Scientist: The target is a four helix bundle protein from Acidobacteriota, and the sequence may be only one domain of it. The binder is a minibinder of 86 residues. Here is the target: MAREIQERGYRFGRDVMRYAVGCEPSSVIGRDLLRQLFRAATSVGANLQEAHAGVTRHDFVHKIGLARKEAFEARHWLRLRRDMCPSDEALHPLQREADELCRILTAIILSAKRNDSRPAPQ
The starting binder is: MSIAEELLEEFPVDTLLKIAVAFLIGFLKWGDDEEDLRRILKAIIRAGAKKGLDAEKIMEVVKRENPDIDEEDLETLYEILKEVEE

Structure prediction before any mutation:
Amino acid sequence: MAREIQERGYRFGRDVMRYAVGCEPSSVIGRDLLRQLFRAATSVGANLQEAHAGVTRHDFVHKIGLARKEAFEARHWLRLRRDMCPSDEALHPLQREADELCRILTAIILSAKRNDSRPAPQ
Amino acid sequence: MSIAEELLEEFPVDTLLKIAVAFLIGFLKWGDDEEDLRRILKAIIRAGAKKGLDAEKIMEVVKRENPDIDEEDLETLYEILKEVEE
């Protein structure tokens, strides 16, 4: 589970990166939206990798929480991007993955908070 | 200035460093298009250069956060970083 979510977080950031750098120059507002999406999406994977490096369960839950916040933010920017570019079909799989990451990370946090004296996952 | 560099221009150096490390580790673990990796790393280093970001700082964090990476992989990552730093 933890190894699979780390890979998905990395791939999500990579896929958003590929989308964003492939976009044509656009308005100032559109470019700022892409910047925010890019930062949020790449931060999901970064926080998940740091969670894996953590030494305590508390460190793990904290970093998963940060990754979740970034996933929700990336989803927000993706929704706005879709509104701005309704015919851009490349956004559909990105939106779908963002939705899934939000659900998975929420489930991980809820499980960890319920009652956990286990050591941090590897 | 590339699109990637333009997007990264206003990010704090700590954010740039975190992103660079994540892409390097992701590359080692899951493989990816090396050209894409080099392109994004080049943009990150250029965006952070005035703030002191370089290959040495990135490798410092890689080693600190990933003590189990073997020396051959570390050398590979360093070579990639030095090449894009040019």
Where does the binder sit?

Colleague: Mostly on the target's helices. The site has a greasy part around the target's M17, A20, V21, L34 and F38, a set of arginines (R11, R14, R18, R31, R35 and R39), and a more polar stretch with Q6, Y10, N47, Q49 and E50. The binder covers it mainly with helix 1, helix 2 and the loop after each. Every complex discussed here is a computer model, and the binding outcomes are predicted from those models, not measured.

Scientist: The first candidate is W30S. What does W30 do beforehand?

Colleague: W30 is near the end of the binder's helix 2, where it lies against the target's Q6, E7 and Y10. With serine there, binding is predicted to weaken greatly, so W30 stays. The model finds no reliable placement for S30, so there are no new contacts to read. A likely reason is that serine is too small and polar to replace the broad aromatic surface of tryptophan.

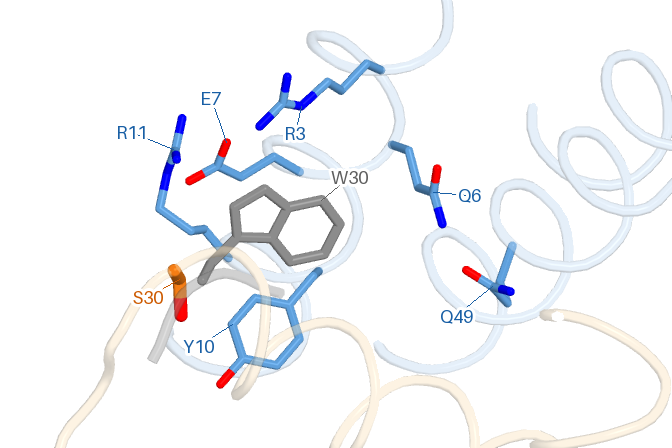
Close-up of W30S, with the old side chain in gray, the new one in orange and the target's R3, Q6, E7, Y10, R11 and Q49 in blue. Each close-up shows one of several predicted models, with close polar atoms joined by dashes; the description keeps to bonds found in a majority of the models.

Scientist: Next come three mutations together on helix 2: V21I, F23T and F27Y.

Colleague: F23 has the most to lose, since it nestles among the target's Y10, R14, M17 and T42. V21 only grazes Q49, and F27 only grazes Y10. Predicted binding is much weaker for the trio, and the starting design remains the best design so far. None of the three new side chains is placed with confidence. Swapping F23's large hydrophobic ring for a small polar threonine may well hurt, but the mutations come as a set, so the blame can't be assigned.

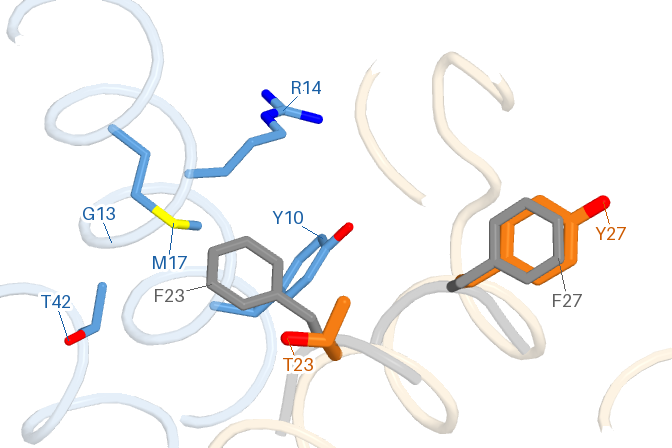
Close-up of F23T and F27Y, with the target's Y10, G13, R14, M17 and T42.

Scientist: Another triple: V21R, G26L and D33N. What do those positions touch?

Colleague: Very little. On helix 2, V21 has a light touch on the target's Q49, and G26 on Y10 and Q49. D33, in the following loop, comes near R18. Even so, the candidate is predicted to weaken binding by a large margin, and it is dropped. The model again gives no dependable position for the new residues. One possibility is that the larger side chains at 21 and 26 crowd a close-fitting helix, but the contacts don't settle it.

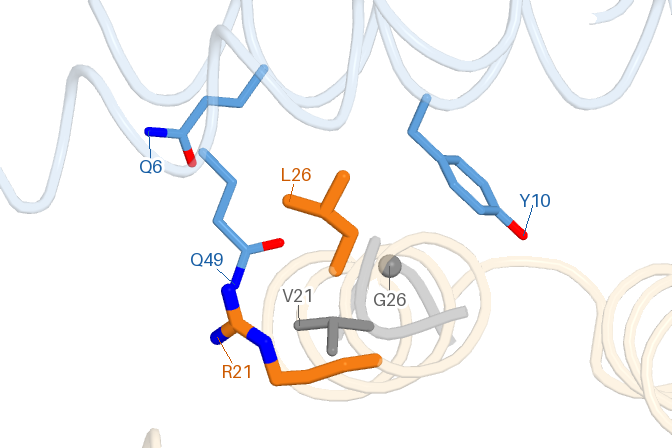
Close-up of G26L and V21R, with the target's Q6, Y10 and Q49.

Scientist: Now a single mutation, I25V, also on helix 2.

Colleague: I25 rests on the target's Q49. Predicted binding is stronger with valine, so V25 is carried forward in the best design so far. V25 still rests on Q49, while the binder's I40 loses its contact with F38. The contacts don't explain the gain. All they show is that the slightly smaller hydrophobic side chain is enough to keep Q49 covered.

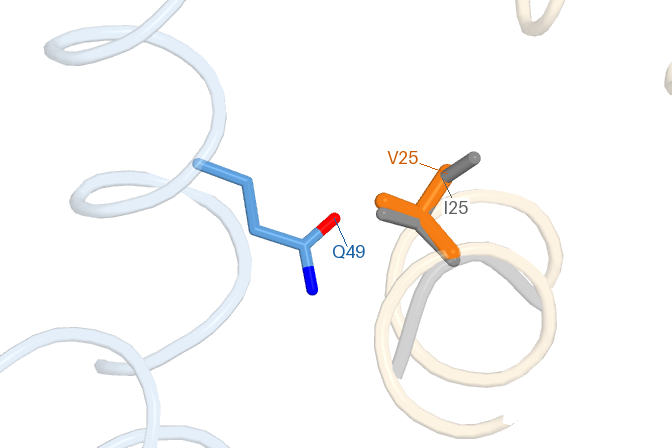
Close-up of I25V, with the target's Q49.

Scientist: What about D32W, in the loop after helix 2?

Colleague: D32 is a busy residue: it hydrogen-bonds to the target's Y10, lies against R14, and forms salt bridges with R14 and R18. The mutation is predicted to weaken binding, so D32 stays. W32 does find contacts, with Y10, R14 and M17, but both salt bridges are gone. K18 also loses its contacts with A46 and N47. The likely cost is the negative charge, which an aromatic ring can't supply to two arginines.

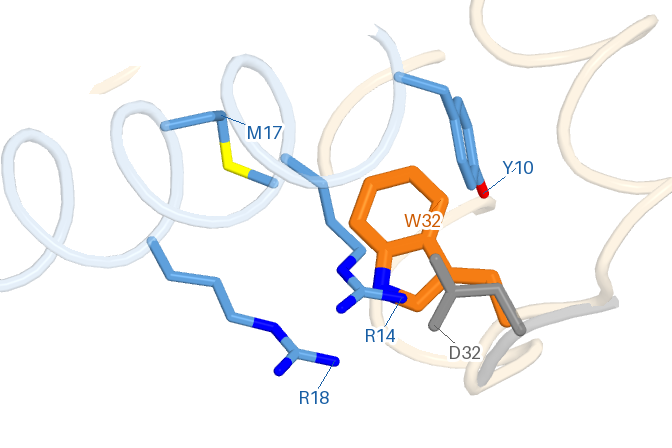
Close-up of D32W, with the target's Y10, R14, M17 and R18.

Scientist: The same position changes again in A22W, G26M and D32Y.

Colleague: Here A22 matters too. It sits on helix 2 against the target's A46, and its backbone hydrogen-bonds to Q49. G26 grazes Y10 and Q49, and D32 has the polar contacts just described. For this combination, predicted binding is far weaker, and nothing is kept. No trustworthy placement emerges for W22, M26 or Y32. Tryptophan may simply be too bulky where alanine meets alanine, and Y32 lacks the acid's charge, but the three effects can't be separated.

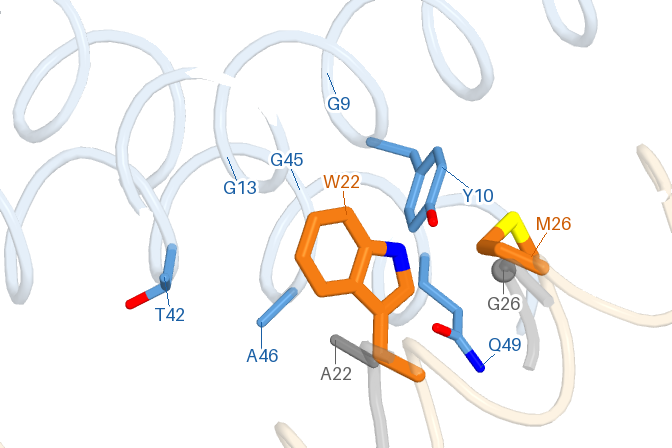
Close-up of A22W and G26M, with the target's G9, Y10, G13, T42, G45, A46 and Q49.

Scientist: I19A looks modest by comparison. Is it?

Colleague: I19 is on helix 2 and packs against the target's T42. Despite the small change, the candidate is predicted to weaken binding greatly, and I19 is retained. The model can't place A19 with confidence. Because this mutation is alone, the loss belongs to position 19. The probable reason is that alanine is too short to fill the space isoleucine occupies.

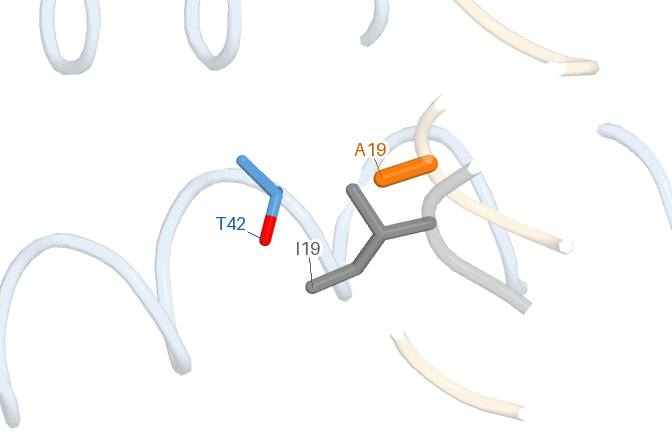
Close-up of I19A, with the target's T42.

Scientist: On helix 1, then: L7I.

Colleague: L7 covers the target's A20, R35 and F38, and its backbone hydrogen-bonds to R35. Isoleucine has the same size and greasiness but a different branching. Predicted binding is weaker, so L7 stays in the best design so far. I7 keeps R35 and F38 but loses A20 and the backbone hydrogen bond. Nearby, F11 lets go of R35 and K29 loses its hydrogen bond to Q6, while E6 gains a salt bridge with R31. The change in shape seems to unsettle the neighbors.

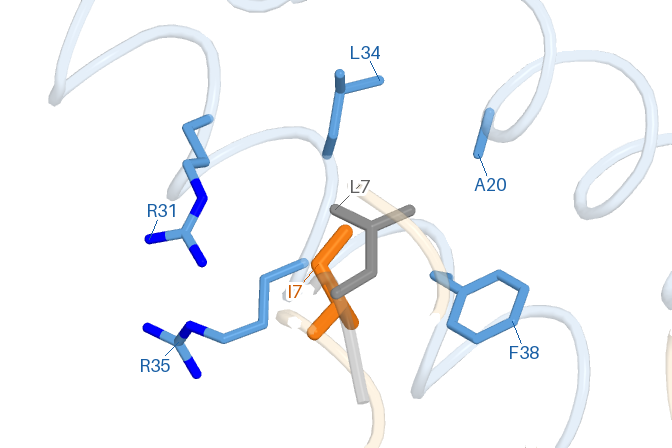
Close-up of L7I, with the target's A20, R31, L34, R35 and F38.

Scientist: F11L is next, in the loop after helix 1.

Colleague: F11 spreads over two of the target's arginines, R35 and R39. Leucine there is predicted to weaken binding, and F11 is kept. L11 reaches R39 but no longer R35, and L7's backbone hydrogen bond to R35 disappears as well. I40 does regain F38. A reasonable inference is that leucine, smaller and without an aromatic face, covers the arginines less well.

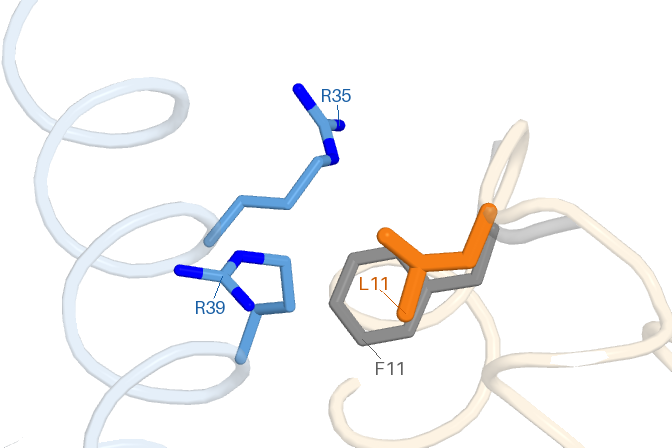
Close-up of F11L, with the target's R35 and R39.

Scientist: Back to the loop at 32, this time with D32G.

Colleague: This removes the side chain altogether, and with it whatever it offers Y10, R14 and R18. Predicted binding is much weaker, so the aspartate remains. G32 only brushes Y10 and R14. The backbone of G31 picks up a hydrogen bond to Y10, but L7 and K29 each lose one, to R35 and Q6. As with D32W, the missing negative charge beside the arginines is the likeliest reason.

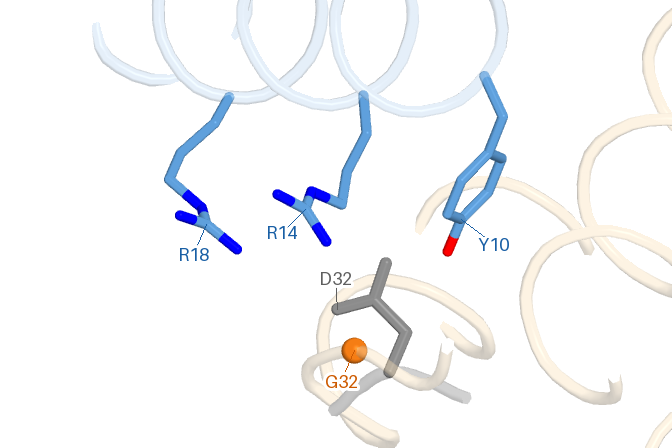
Close-up of D32G, with the target's Y10, R14 and R18.

Scientist: The next candidate joins A4F/W30F/E65K, spread over three helices.

Colleague: A4, on helix 1, touches the target's V21. W30 rests on Q6, E7 and Y10. E65, on helix 4, sits uncomfortably near the target's E50, since both are negative. Together the three are predicted to strengthen binding by a large margin, and all are carried forward. F4 now reaches A20, V21 and F38. F30 keeps the old contacts and adds R3, plus a backbone hydrogen bond to R11. K65 forms a salt bridge with E50, although K18 gives up its own. Turning a repulsion into an attraction is plausibly part of the gain, but the mutations arrive together and none can claim it.

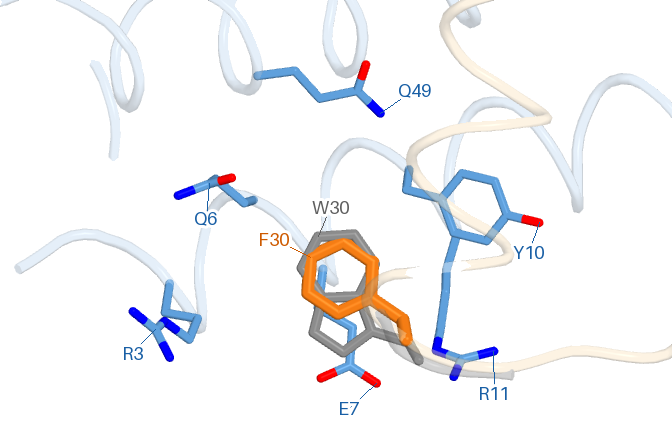
Close-up of W30F, with the target's R3, Q6, E7, Y10, R11 and Q49.

Scientist: F4L then revisits the new phenylalanine on helix 1.

Colleague: F4 lies against A20, V21 and F38. Predicted binding is stronger with leucine, and L4 joins the best design so far. L4 holds V21 and F38 and exchanges A20 for M17. Around it, I3 returns to V21, L7 returns to F38, and E6's backbone hydrogen-bonds to R35. Perhaps the less bulky leucine leaves its neighbors room to settle.

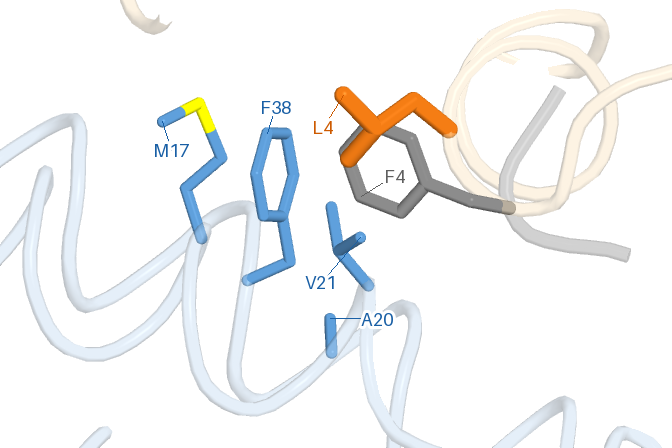
Close-up of F4L, with the target's M17, A20, V21 and F38.

Scientist: Does going smaller still help? The mutation is L4V.

Colleague: L4 is touching M17, V21 and F38. The candidate is predicted to weaken binding, so leucine stays. V4 packs against A20, V21 and F38 but misses M17, and the backbone hydrogen bond from E6 to R35 is lost. Valine is probably a little too short here.

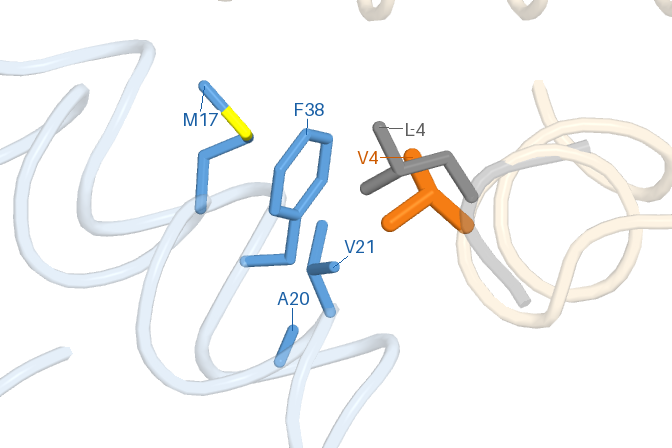
Close-up of L4V, with the target's M17, A20, V21 and F38.

Scientist: N66H moves to the loop after helix 4.

Colleague: N66 has no steady contact with the target. Predicted binding is essentially unchanged, and N66 is kept. H66 does settle against Q49, but L7 and F11 both lose F38, and K65 comes close to the target's K63, another positive charge. The new contact may be offset by those changes.

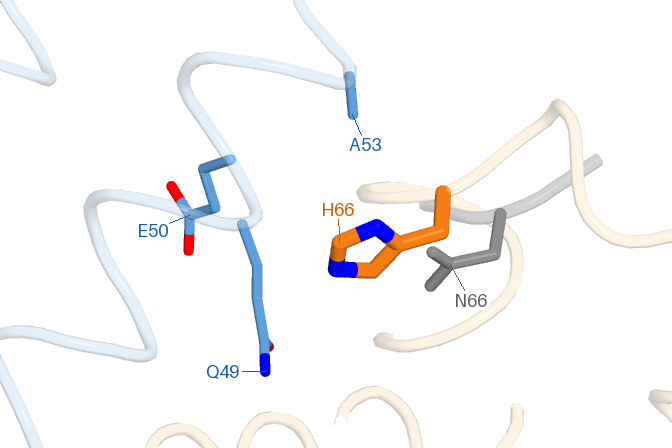
Close-up of N66H, with the target's Q49, E50 and A53.

Scientist: Three mutations again: L4F, F11L and F23L.

Colleague: L4 covers M17, V21 and F38. F11 covers R35, F38 and R39, and F23 sits among Y10, R14, M17 and T42. Binding is predicted to weaken greatly, so none is adopted. F4 gains A20, and L11 keeps all its contacts, but L23 only skims Y10 and M17. Helix 1 also loses the backbone hydrogen bonds from E6 and L7 to R35. Leucine may be too small for the pocket F23 fills, though its share of the loss can't be isolated.

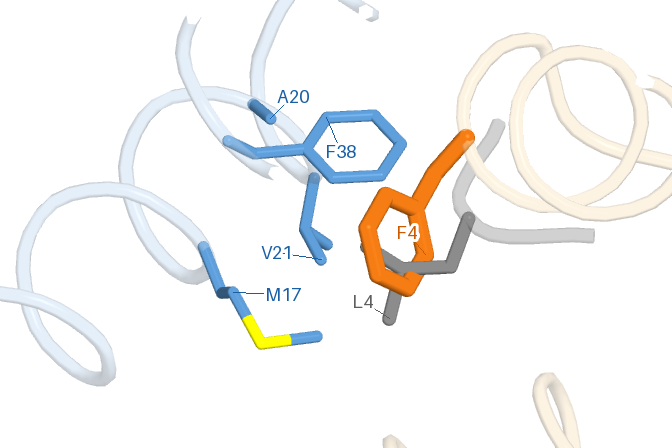
Close-up of L4F, with the target's M17, A20, V21 and F38.

Scientist: L7I comes up again, now on the changed background. Does it behave the same way?

Colleague: L7 now packs against L34, R35 and F38, with its backbone hydrogen bond to R35. This time predicted binding stays about level, and L7 is left in place. I7 keeps the hydrogen bond, R35 and F38, and loses L34. E10's salt bridge with R35 also goes. The kept contacts fit the milder result, so the preference for leucine seems to depend on the surroundings.

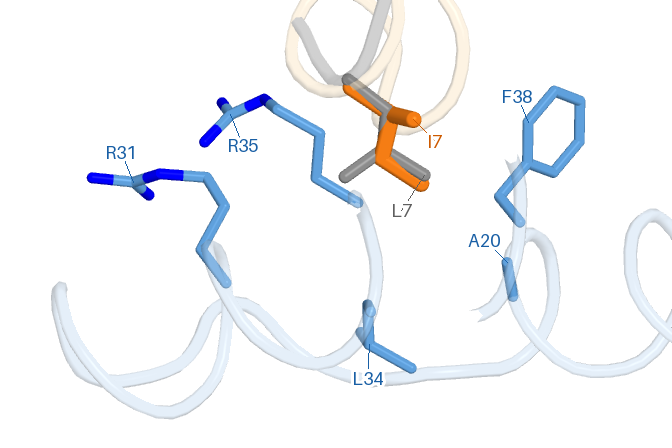
Close-up of L7I, with the target's A20, R31, L34, R35 and F38.

Scientist: And I40M, on helix 3?

Colleague: I40 packs against M17 and F38. The prediction hardly moves, and isoleucine is kept. M40 touches the same two residues, while K18 comes near the target's K63. Both side chains are hydrophobic and long enough to reach, which probably explains the tie.

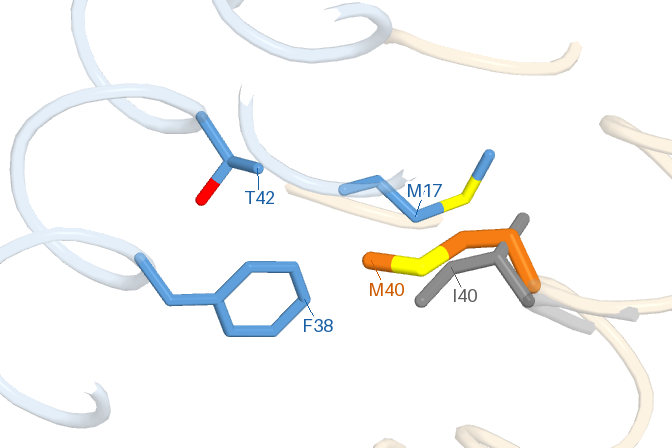
Close-up of I40M, with the target's M17, F38 and T42.

Scientist: Then D36E, also on helix 3.

Colleague: D36 touches M17 and forms a salt bridge with R18. Predicted binding is about the same, so the best design so far stands. E36 keeps both and lies along R18 as well. L4 and L7 lose F38, and I19 trades T42 for F38. Keeping the negative charge likely matters more than the side chain's length.

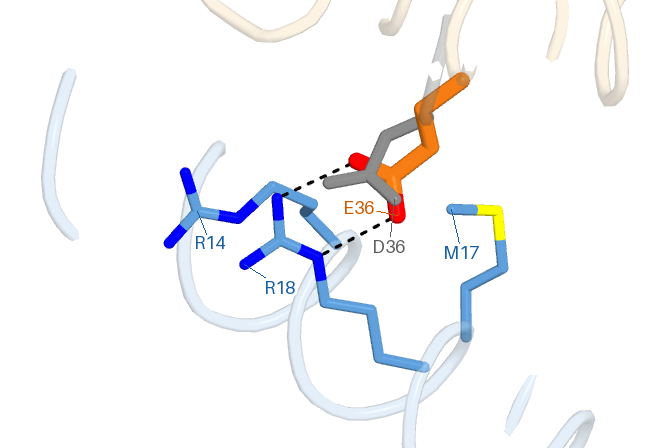
Close-up of D36E, with the target's R14, M17 and R18.

Scientist: So which design comes out on top, and how does it differ from the start?

Colleague: It carries I25V/A4L/W30F/E65K, and its predicted binding is far stronger than the starting design's. The sequence is: MSILEELLEEFPVDTLLKIAVAFLVGFLKFGDDEEDLRRILKAIIRAGAKKGLDAEKIMEVVKRKNPDIDEEDLETLYEILKEVEE

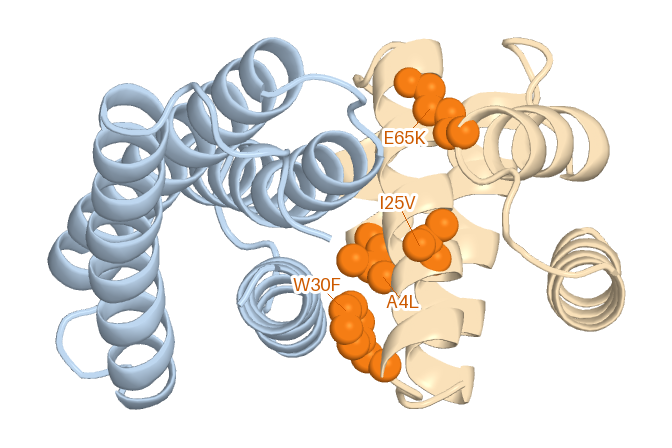
The whole final complex, with the target in pale blue, the binder in pale orange and the side chains that differ from the start as orange spheres.

Scientist: What does this target want from a binder, then?

Colleague: On helix 1, the predictions favor a mid-sized hydrophobic residue at 4, facing M17, V21 and F38: leucine does better than phenylalanine or valine. Position 7 also wants a hydrophobic residue, with leucine the safer choice, though isoleucine can match it in one background. At 11, phenylalanine over the arginines is favored above leucine.

Scientist: And helix 2?

Colleague: It needs isoleucine at 19, where alanine is predicted to be very costly. Valine beats isoleucine at 25. Position 30 calls for a large aromatic, not serine; phenylalanine is in the best design, but it was never compared with tryptophan on its own. Phenylalanine at 23 looks important, and bulk at 22 and 26 looks risky, but those hints come only from combined mutations.

Scientist: What about charge?

Colleague: Keep aspartate at 32, facing R14 and R18; tryptophan and glycine are both predicted to be worse. An acid at 36 suits R18, whether aspartate or glutamate. Near E50, lysine at 65 makes better sense than glutamate, though its own contribution is untested. At 40, isoleucine and methionine serve equally. In short, the predictions favor well-fitted hydrophobic residues over the greasy patch, aromatics by Y10 and the arginines, and acids facing the arginines. They warn against shaving down buried side chains or removing the charge at 32.